The target is the DUF6869 domain-containing protein from Saezia sanguinis.

Target sequence: MLLISGIDPSNIGPSEISRIAKAWIERYEKINLDDEKPMILPADTNPWGDAAMFDLVNYFPGKAFLVIDEVLLQTDHEAVLCNLAAGPLESLLAKYGEAVMPQIEYRAKNSGKFRGLFSWMYQVTSDELWEQIVALVNIDR

Starting binder: MKKEIIKEAKKLIKEEISRLEKQIEEGKKKGGKGSPEEKKRNKIKLLIKIRIIKIYKQILKEFIK

Co-folded model of the target and the binder:
């Protein structure tokens, strides 16, 4: 299987999803959003969490959404959530378009926190699809 | 890791980097509009994408050989 993270694709269950989410959070929770030089990365940080998320976005988008769910469950940290939205969530929309709309619709209807992620995204979809997303995000309550 | 897996991974990462670079250019064109809060958000969005590009370059260097 084509996984650069080394994850066994036949064994991506709840514990693996939680492990990926934790590793991803650890990469992003130390970021200062006001830092004008964001390209200075800690030299000793391990990018495994980013590699794992990349694998899921490219090959198992349903599992990528489960990791997104887990990140939202584990933290309210703004820097983590901004990077979650502008990174993997945006990539899912850009790569899959209409194919991931059921996943987005379900979550947007049931989570204000998930709806909030879209404020950090650029439009990466057709105008028609983006209008559907905007309507979902502006659900009052 | 087999050569085919490495080749596909490199292709996918380079495509994603290209997509992010295009969004950075589009974001720069729109960056002077809106309320002070909207301007701050756009700056943060651009910095996030720059960081993600560096992370993907790190992956190419360290995970894909």
């Amino acid at each position: 299987m084509l996984l650069i993270s080394g994850i066994d694709p036949s064994n991506i269950g709840p514990s693996e999803i939680s492990r990926i989410a934790k590793a991803w959070i650890e990469r992003y929770e130390k970021i200062n959003l006001d830092d004008e030089k964001p390209m200075i990365l800690p030299a000793d940080t391990n990018p495994w969490g980013d590699a794992a998320m990349f694998d899921l976005v490219n090959y198992f988008p349903g599992k990528a959404f489960l990791v997104i769910d887990e990140v939202l469950l584990q933290t309210d940290h703004e820097a983590v959530l901004c990077n979650l939205a502008a990174g993997p969530l945006e990539s899912l929309l850009a790569k899959y378009g209409e194919a991931v709309m059921p996943q987005i619709e379900y979550r947007a209807k049931n989570s204000g926190k998930f709806r909030g992620l879209f404020s950090w995204m650029y439009q990466v979809t057709s105008d028609e699809l983006w209008e559907q997303i905007v309507a979902l995000v502006n659900i009052d309550r | 890791m087999k050569k085919e897996i490495i080749k596909e991974a490199k292709k996918l990462i380079k495509e994603e980097i290209s997509r992010l670079e295009k969004q950075i250019e589009e974001g720069k064109k729109k960056g002077g509009k809106g309320s002070p809060e909207e301007k701050k958000r756009n700056k943060i969005k651009l910095l996030i994408k720059i960081r993600i590009i560096k992370i993907y370059k790190q992956i190419l260097k360290e995970f894909i050989k």

All structures and binding effects here come from computation, not from measurement.

## Mutant 1: Glu16Gln/Lys43Pro/Ile52Pro

Glu16Gln/Lys43Pro/Ile52Pro is predicted to weaken binding greatly, so the starting binder remains the reference, the design each mutant is built on and compared with. Originally, Glu16 hydrogen-bonds to target Ser91, Lys43 forms a salt bridge with target Glu36, and Ile52 grazes target Ala86 and Gly87. The mutant cannot be placed reliably on the target. Proline cannot donate a backbone hydrogen bond, so two of them probably disrupt the binder's second helix.

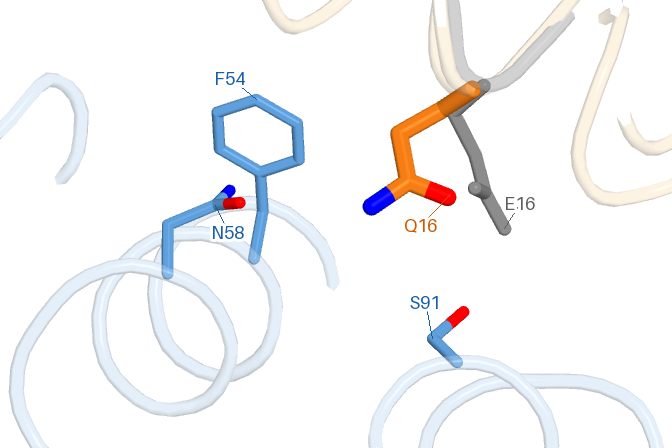
Glu16Gln near target Phe54, Asn58 and Ser91, with the old side chain gray, the new one orange and target residues blue. Dashes in these pictures mark polar contacts in a single prediction; the text goes by what most predictions agree on, which may be fewer bonds.

## Mutant 2: Leu12Asp/Lys45Arg

Leu12Asp/Lys45Arg is inferior by the score and is dropped. Leu12, in the first helix, lies against target Phe54, Asn58 and Tyr59. Aspartate hydrogen-bonds to that tyrosine but loses Asn58. Arg45 keeps the lysine's contacts and adds a hydrogen bond to the backbone of target Trp120. Putting a charge beside aromatic rings at position 12 may cost more than these bonds repay.

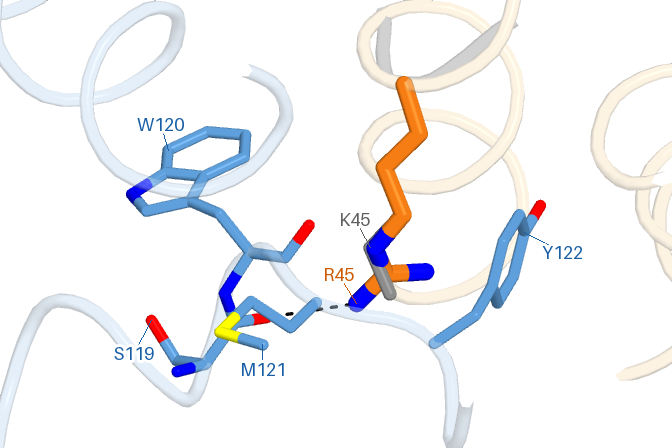
Lys45Arg beside target Ser119, Trp120, Met121 and Tyr122.

## Mutant 3: Arg19His/Phe63Trp

Arg19His/Phe63Trp is expected to hurt, and the reference stands. Arg19 forms a salt bridge with target Glu90 and a hydrogen bond with Ser91, whereas the shorter, mostly neutral histidine only meets target Val124. Trp63 keeps the phenylalanine's contacts with target Pro47, Trp48 and Ala51 and adds Ile4, leaving position 19 the likelier cause.

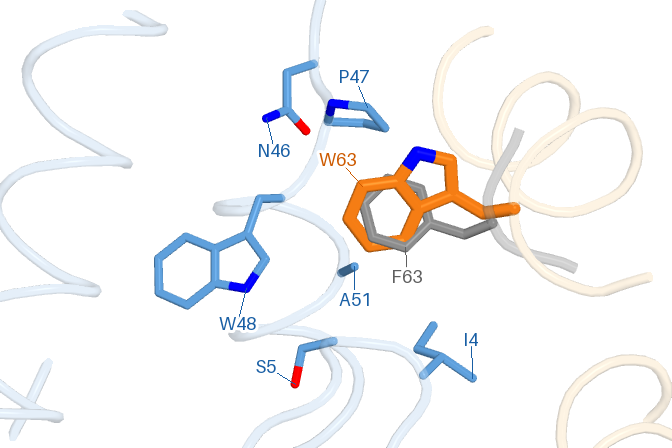
Phe63Trp near target Ile4, Pro47, Trp48 and Ala51.

## Mutant 4: Glu8Leu/Leu47Trp/Lys54Arg

Glu8Leu/Leu47Trp/Lys54Arg leaves predicted binding about level and is not kept. Leu8 settles against target Tyr59, Trp47 extends the leucine's contact with target Pro38 to Lys37 and Met39, and Arg54 stays peripheral. The added packing may be offset by binder Lys43 losing its salt bridge.

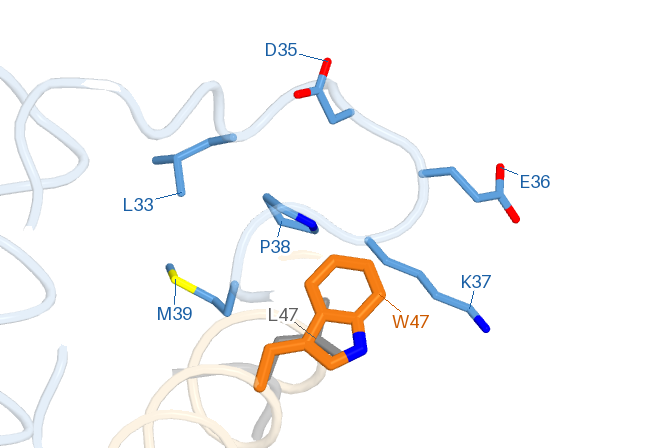
Leu47Trp along the target loop from Leu33 to Met39.

## Mutant 5: Arg19Trp/Arg41Asp/Gln58Arg

Arg19Trp/Arg41Asp/Gln58Arg is far inferior by the score and is discarded. Trp19 rests on target Glu90 but cannot form a salt bridge. Asp41 gives up the arginine's hold on target Ser119 and Trp120. Gln58 had hydrogen-bonded to target Arg27; its replacement bonds to the backbone of target Thr45 but brings two positive charges together. Any of the three could contribute.

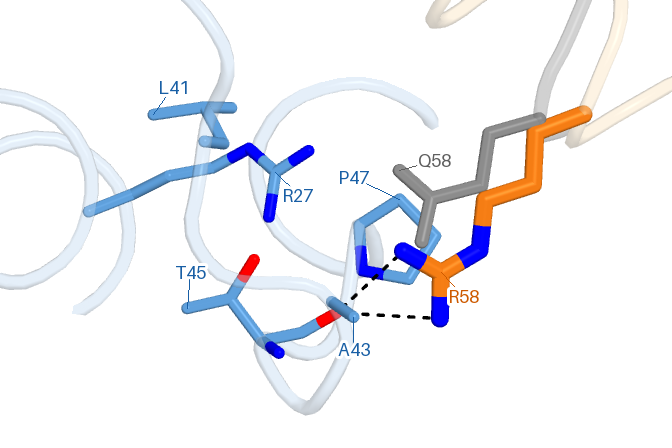
Gln58Arg near target Arg27, Thr45 and Pro47.

## Mutant 6: Arg51Leu/Ile59Leu

Arg51Leu/Ile59Leu is predicted to strengthen binding and becomes the reference. In the second helix, Arg51 touched only target Ile31, while leucine nestles among target Tyr28, Met39 and Leu41. Leu59 keeps the isoleucine's contacts with target Asp50 and Ala51. Filling a hydrophobic patch at position 51 is the plausible gain, and it comes despite binder Lys40 and Lys43 losing their salt bridges.

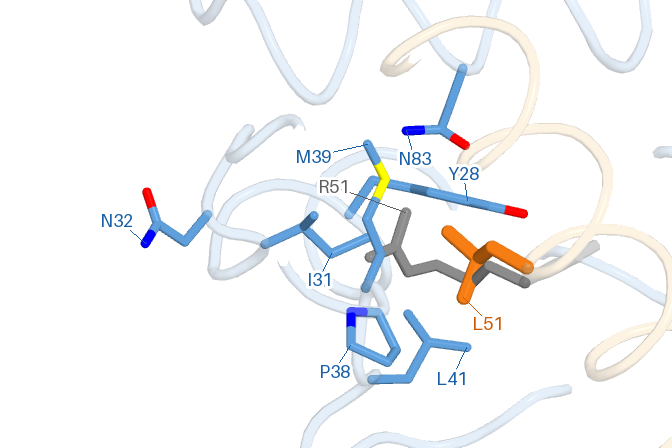
Arg51Leu among target Tyr28, Ile31, Met39 and Leu41.

## Mutant 7: Lys54Val/Glu62Leu

Lys54Val/Glu62Leu is expected neither to help nor to hurt, so the reference stays. Val54, like the lysine, only skims the target, while Leu62 makes firmer contact with target Pro47 than glutamate did. Extra hydrophobicity seems to buy little at these edges.

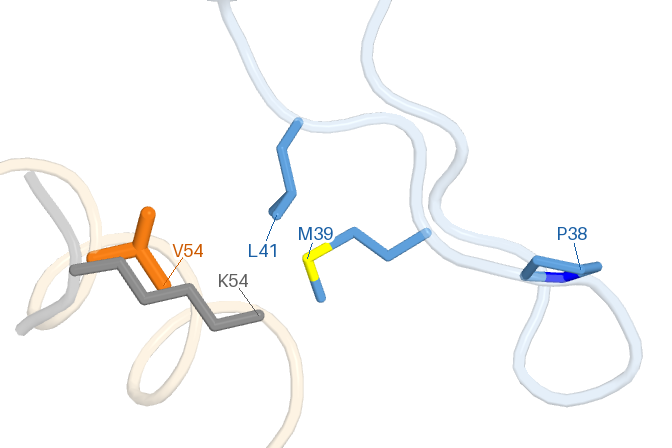
Lys54Val near target Pro38, Met39 and Leu41.

## Mutant 8: Gly27Gln/Leu46Trp

Gly27Gln/Leu46Trp roughly ties with the reference and is set aside. Both old residues only brushed target Tyr122. Gln27 now leans on it and Trp46 makes a backbone hydrogen bond with it, yet these closer contacts bring no predicted gain.

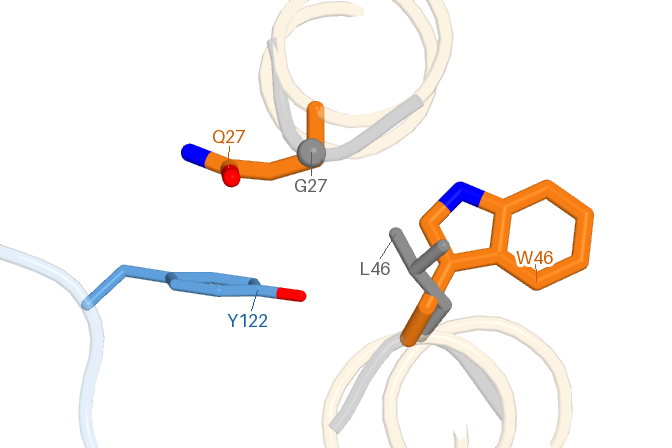
Gly27Gln and Leu46Trp beside target Tyr122.

## Mutant 9: Gln23Asp/Ile55Leu/Glu62Ala

Gln23Asp/Ile55Leu/Glu62Ala is expected to hurt badly and is dropped. Gln23 hydrogen-bonded to target Glu90, where aspartate now sets one negative charge against another. Ile55 touched target Tyr28, Leu41 and Asp50, but leucine retains only Tyr28. Ala62 gives up just a glancing contact, so repulsion and poorer fit are the likely causes.

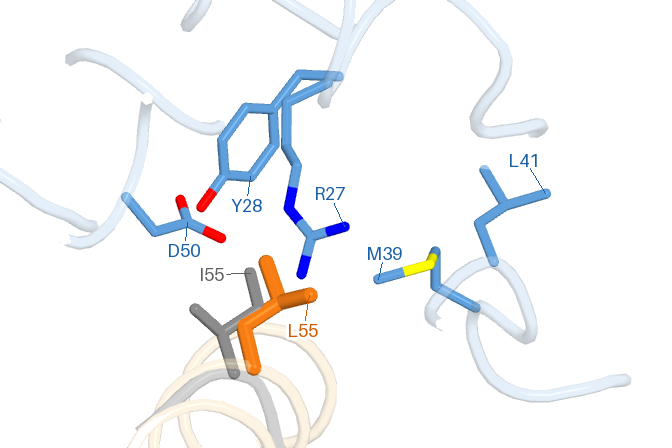
Ile55Leu near target Tyr28, Leu41 and Asp50.

## Mutant 10: Lys43Tyr/Ile44Leu

With Lys43Tyr/Ile44Leu, predicted binding hardly moves, and the reference is unchanged. Position 43 shifts from target Asp35 to Glu36. Leu44 also leaves Asp35 but still lies against target Trp120, suggesting that either aliphatic side chain suits this ring.

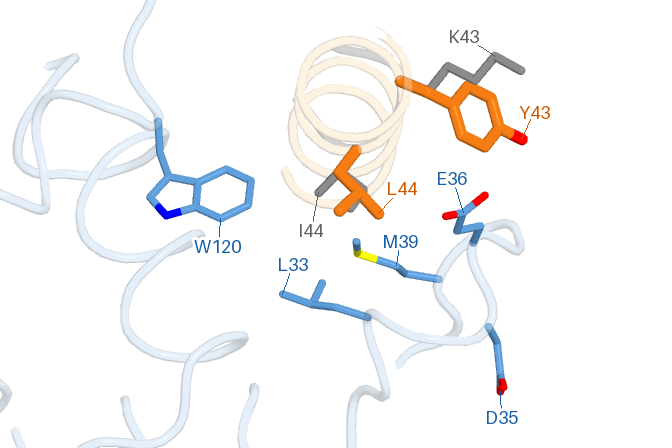
Lys43Tyr and Ile44Leu near target Asp35, Glu36 and Trp120.

## Mutant 11: Leu12Phe/Arg19His/Lys40Asn

Leu12Phe/Arg19His/Lys40Asn is predicted to weaken binding sharply and is not kept. Phe12 stays on target Phe54 and trades Asn58 for Tyr59, while Asn40 loses the lysine's contact with target Asp35. His19 again forfeits the salt bridge to target Glu90. Arg19 has now been replaced in three inferior mutants, which suggests it matters, though it was never changed alone.

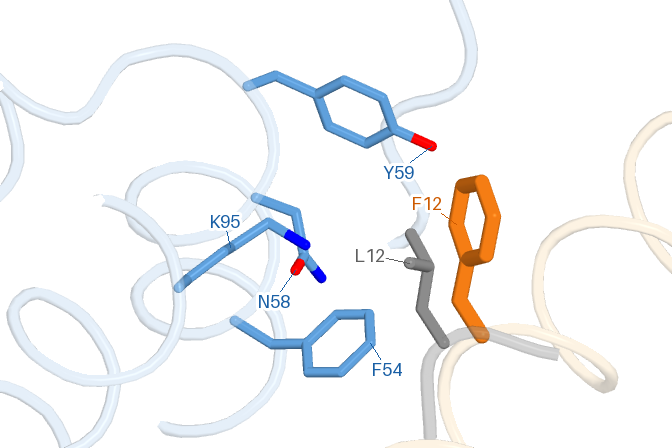
Leu12Phe near target Phe54, Asn58 and Tyr59.

## Mutant 12: Leu12Val/Ile13Tyr/Leu47Thr

Leu12Val/Ile13Tyr/Leu47Thr scores about the same as the reference, which stays. The smaller Val12 keeps target Asn58 but loses Phe54, which Tyr13 touches as isoleucine did. Thr47 lets go of target Asp35 and Lys37, retaining Met39. Position 47 apparently needs no large hydrophobic side chain.

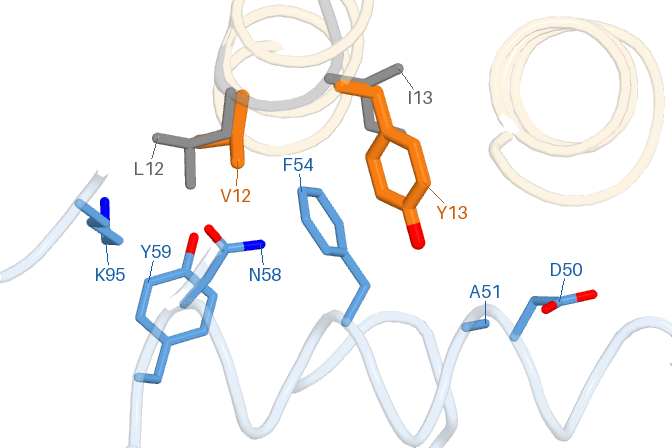
Leu12Val and Ile13Tyr around target Phe54, Asn58 and Tyr59.

## Mutant 13: Ile13Trp/Ile48Tyr

Ile13Trp/Ile48Tyr is inferior by the score and is discarded. Trp13 still meets target Phe54. Ile48 sat among target Met39, Cys82, Asn83 and Ala86; tyrosine exchanges Met39 and Ala86 for Leu33 and Ala79. The ring may be too bulky there, although the tryptophan could share responsibility.

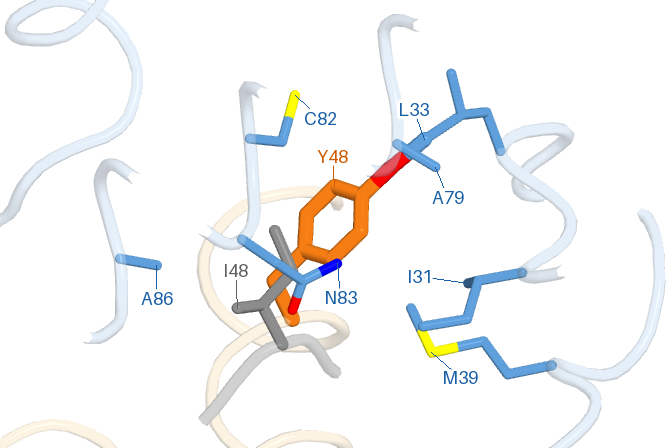
Ile48Tyr near target Leu33, Met39, Cys82, Asn83 and Ala86.

## Mutant 14: Ile13Ala/Asn42Glu/Leu47Glu

Ile13Ala/Asn42Glu/Leu47Glu is expected to help and becomes the new reference. Ala13 still touches target Phe54, and binder Ala9 and Leu59 now reach that ring too, perhaps because the smaller side chain lets the helices settle closer. Glu42 hydrogen-bonds to target Tyr122, which asparagine only grazed. Glu47 retains just target Met39 from the leucine's contacts. No single mutation can take the credit.

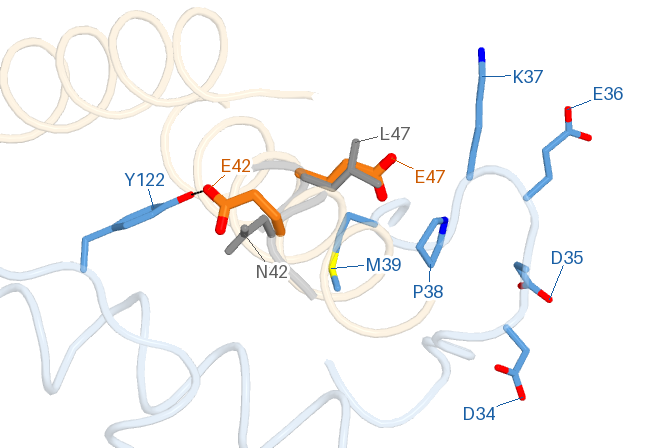
Asn42Glu and Leu47Glu with target Tyr122 and the loop from Asp34 to Met39.

## Mutant 15: Lys2Ser/Glu42Lys/Glu47Ser

Lys2Ser/Glu42Lys/Glu47Ser makes little difference to predicted binding and is not carried forward. Ser2 loses the lysine's contact with target Leu2, Lys42 loses target Tyr122, and Ser47 stays on target Met39. The hydrogen bond from Glu42 therefore looks dispensable, hinting that the previous gain arose elsewhere.

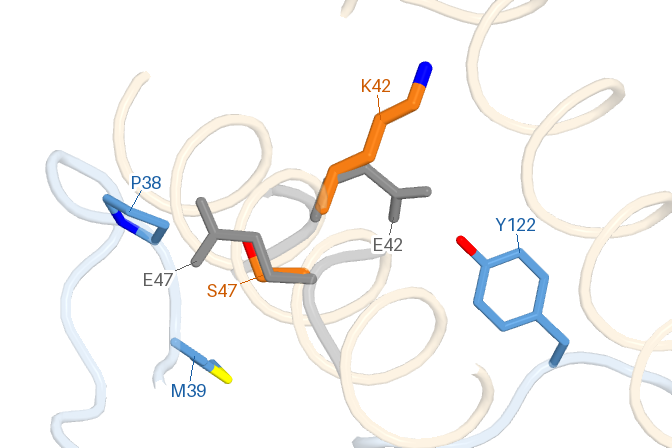
Glu42Lys and Glu47Ser near target Tyr122, Pro38 and Met39.

## Mutant 16: Glu62Asp/Ile64Thr

Glu62Asp/Ile64Thr is predicted to weaken binding, and the reference holds. Ile64, just past the second helix, lay against target Ile4 and Phe54, but neither new residue makes a stable contact. Binder Gln58 also loses its hydrogen bond to target Arg27. The polar threonine probably loosens this end of the binder.

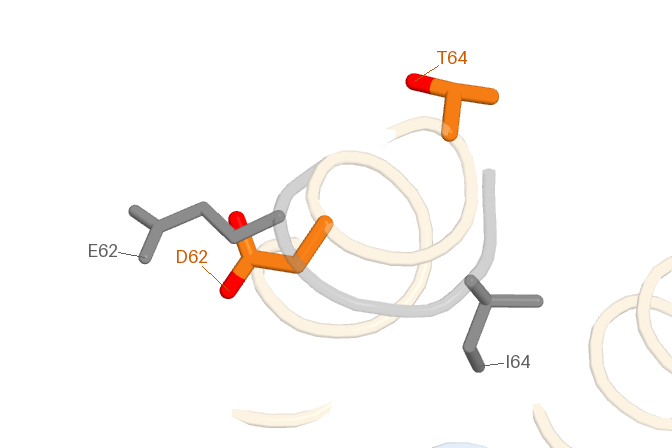
Glu62Asp and Ile64Thr, with the old binder laid onto the new pose and no target residue close enough to draw.

## Mutant 17: Ile55Val/Leu59Gln

Ile55Val/Leu59Gln is expected to hurt and is dropped. The shorter Val55 keeps target Asp50 but loses Tyr28 and Leu41. Gln59 trades the leucine's packing against target Asp50, Ala51 and Phe54 for a hydrogen bond to the Ala51 backbone, which seems a poor substitute.

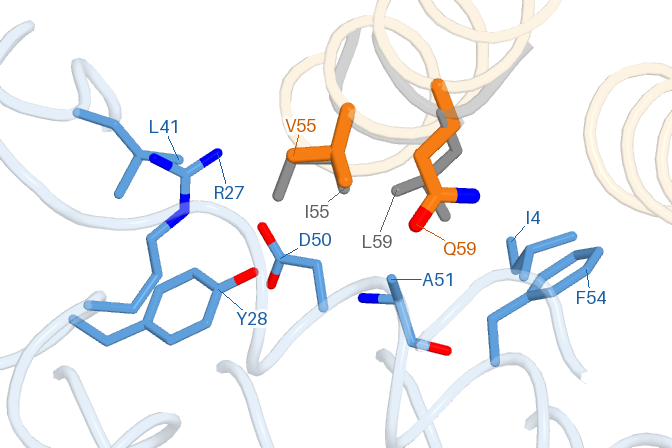
Ile55Val and Leu59Gln near target Tyr28, Leu41, Asp50, Ala51 and Phe54.

## What this target wants

The best design is mutant 14, combining Ile13Ala/Asn42Glu/Leu47Glu with Arg51Leu/Ile59Leu. It is far superior to the start by the score, and its interface is predicted with confidence.

Final binder: MKKEIIKEAKKLAKEEISRLEKQIEEGKKKGGKGSPEEKKREKIKLEIKILIIKIYKQLLKEFIK

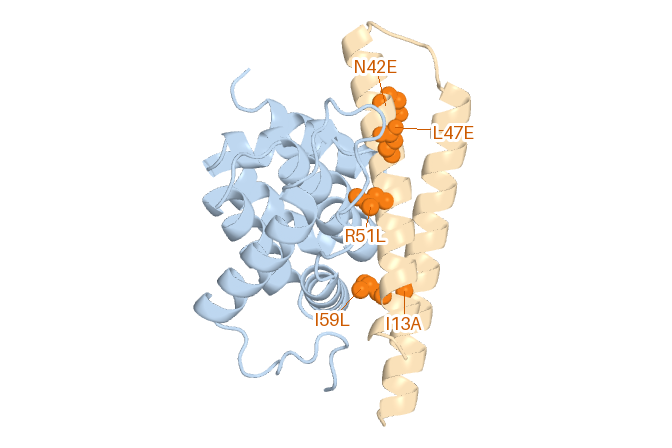
The final complex, with the target pale blue, the binder pale orange and side chains that differ from the start as orange spheres.

The predictions favor a hydrophobic face with well-fitting side chains. Binder Ile48 sits against target Cys82, Asn83 and Ala86, while Leu51 and Ile55 cover target Tyr28 and Leu41. Binder Ala9, Leu12, Ala13, Tyr56, Leu59 and Ile64 surround target Phe54, and Phe63 rests on target Pro47 and Trp48.

Around that face, they favor complementary polar groups: binder Arg19, Gln23 and Lys49 at target Glu90, Gln58 at target Arg27, and Arg41 and Lys45 against target Trp120. Binder positions 42, 47 and 54 appear tolerant.

Although no mutation was tested alone, the predictions argue against prolines within the helix, like charges facing target Glu90 or Arg27, replacing Arg19 or Ile55, a bulky ring at binder position 48, and polar residues at 12, 59 or 64.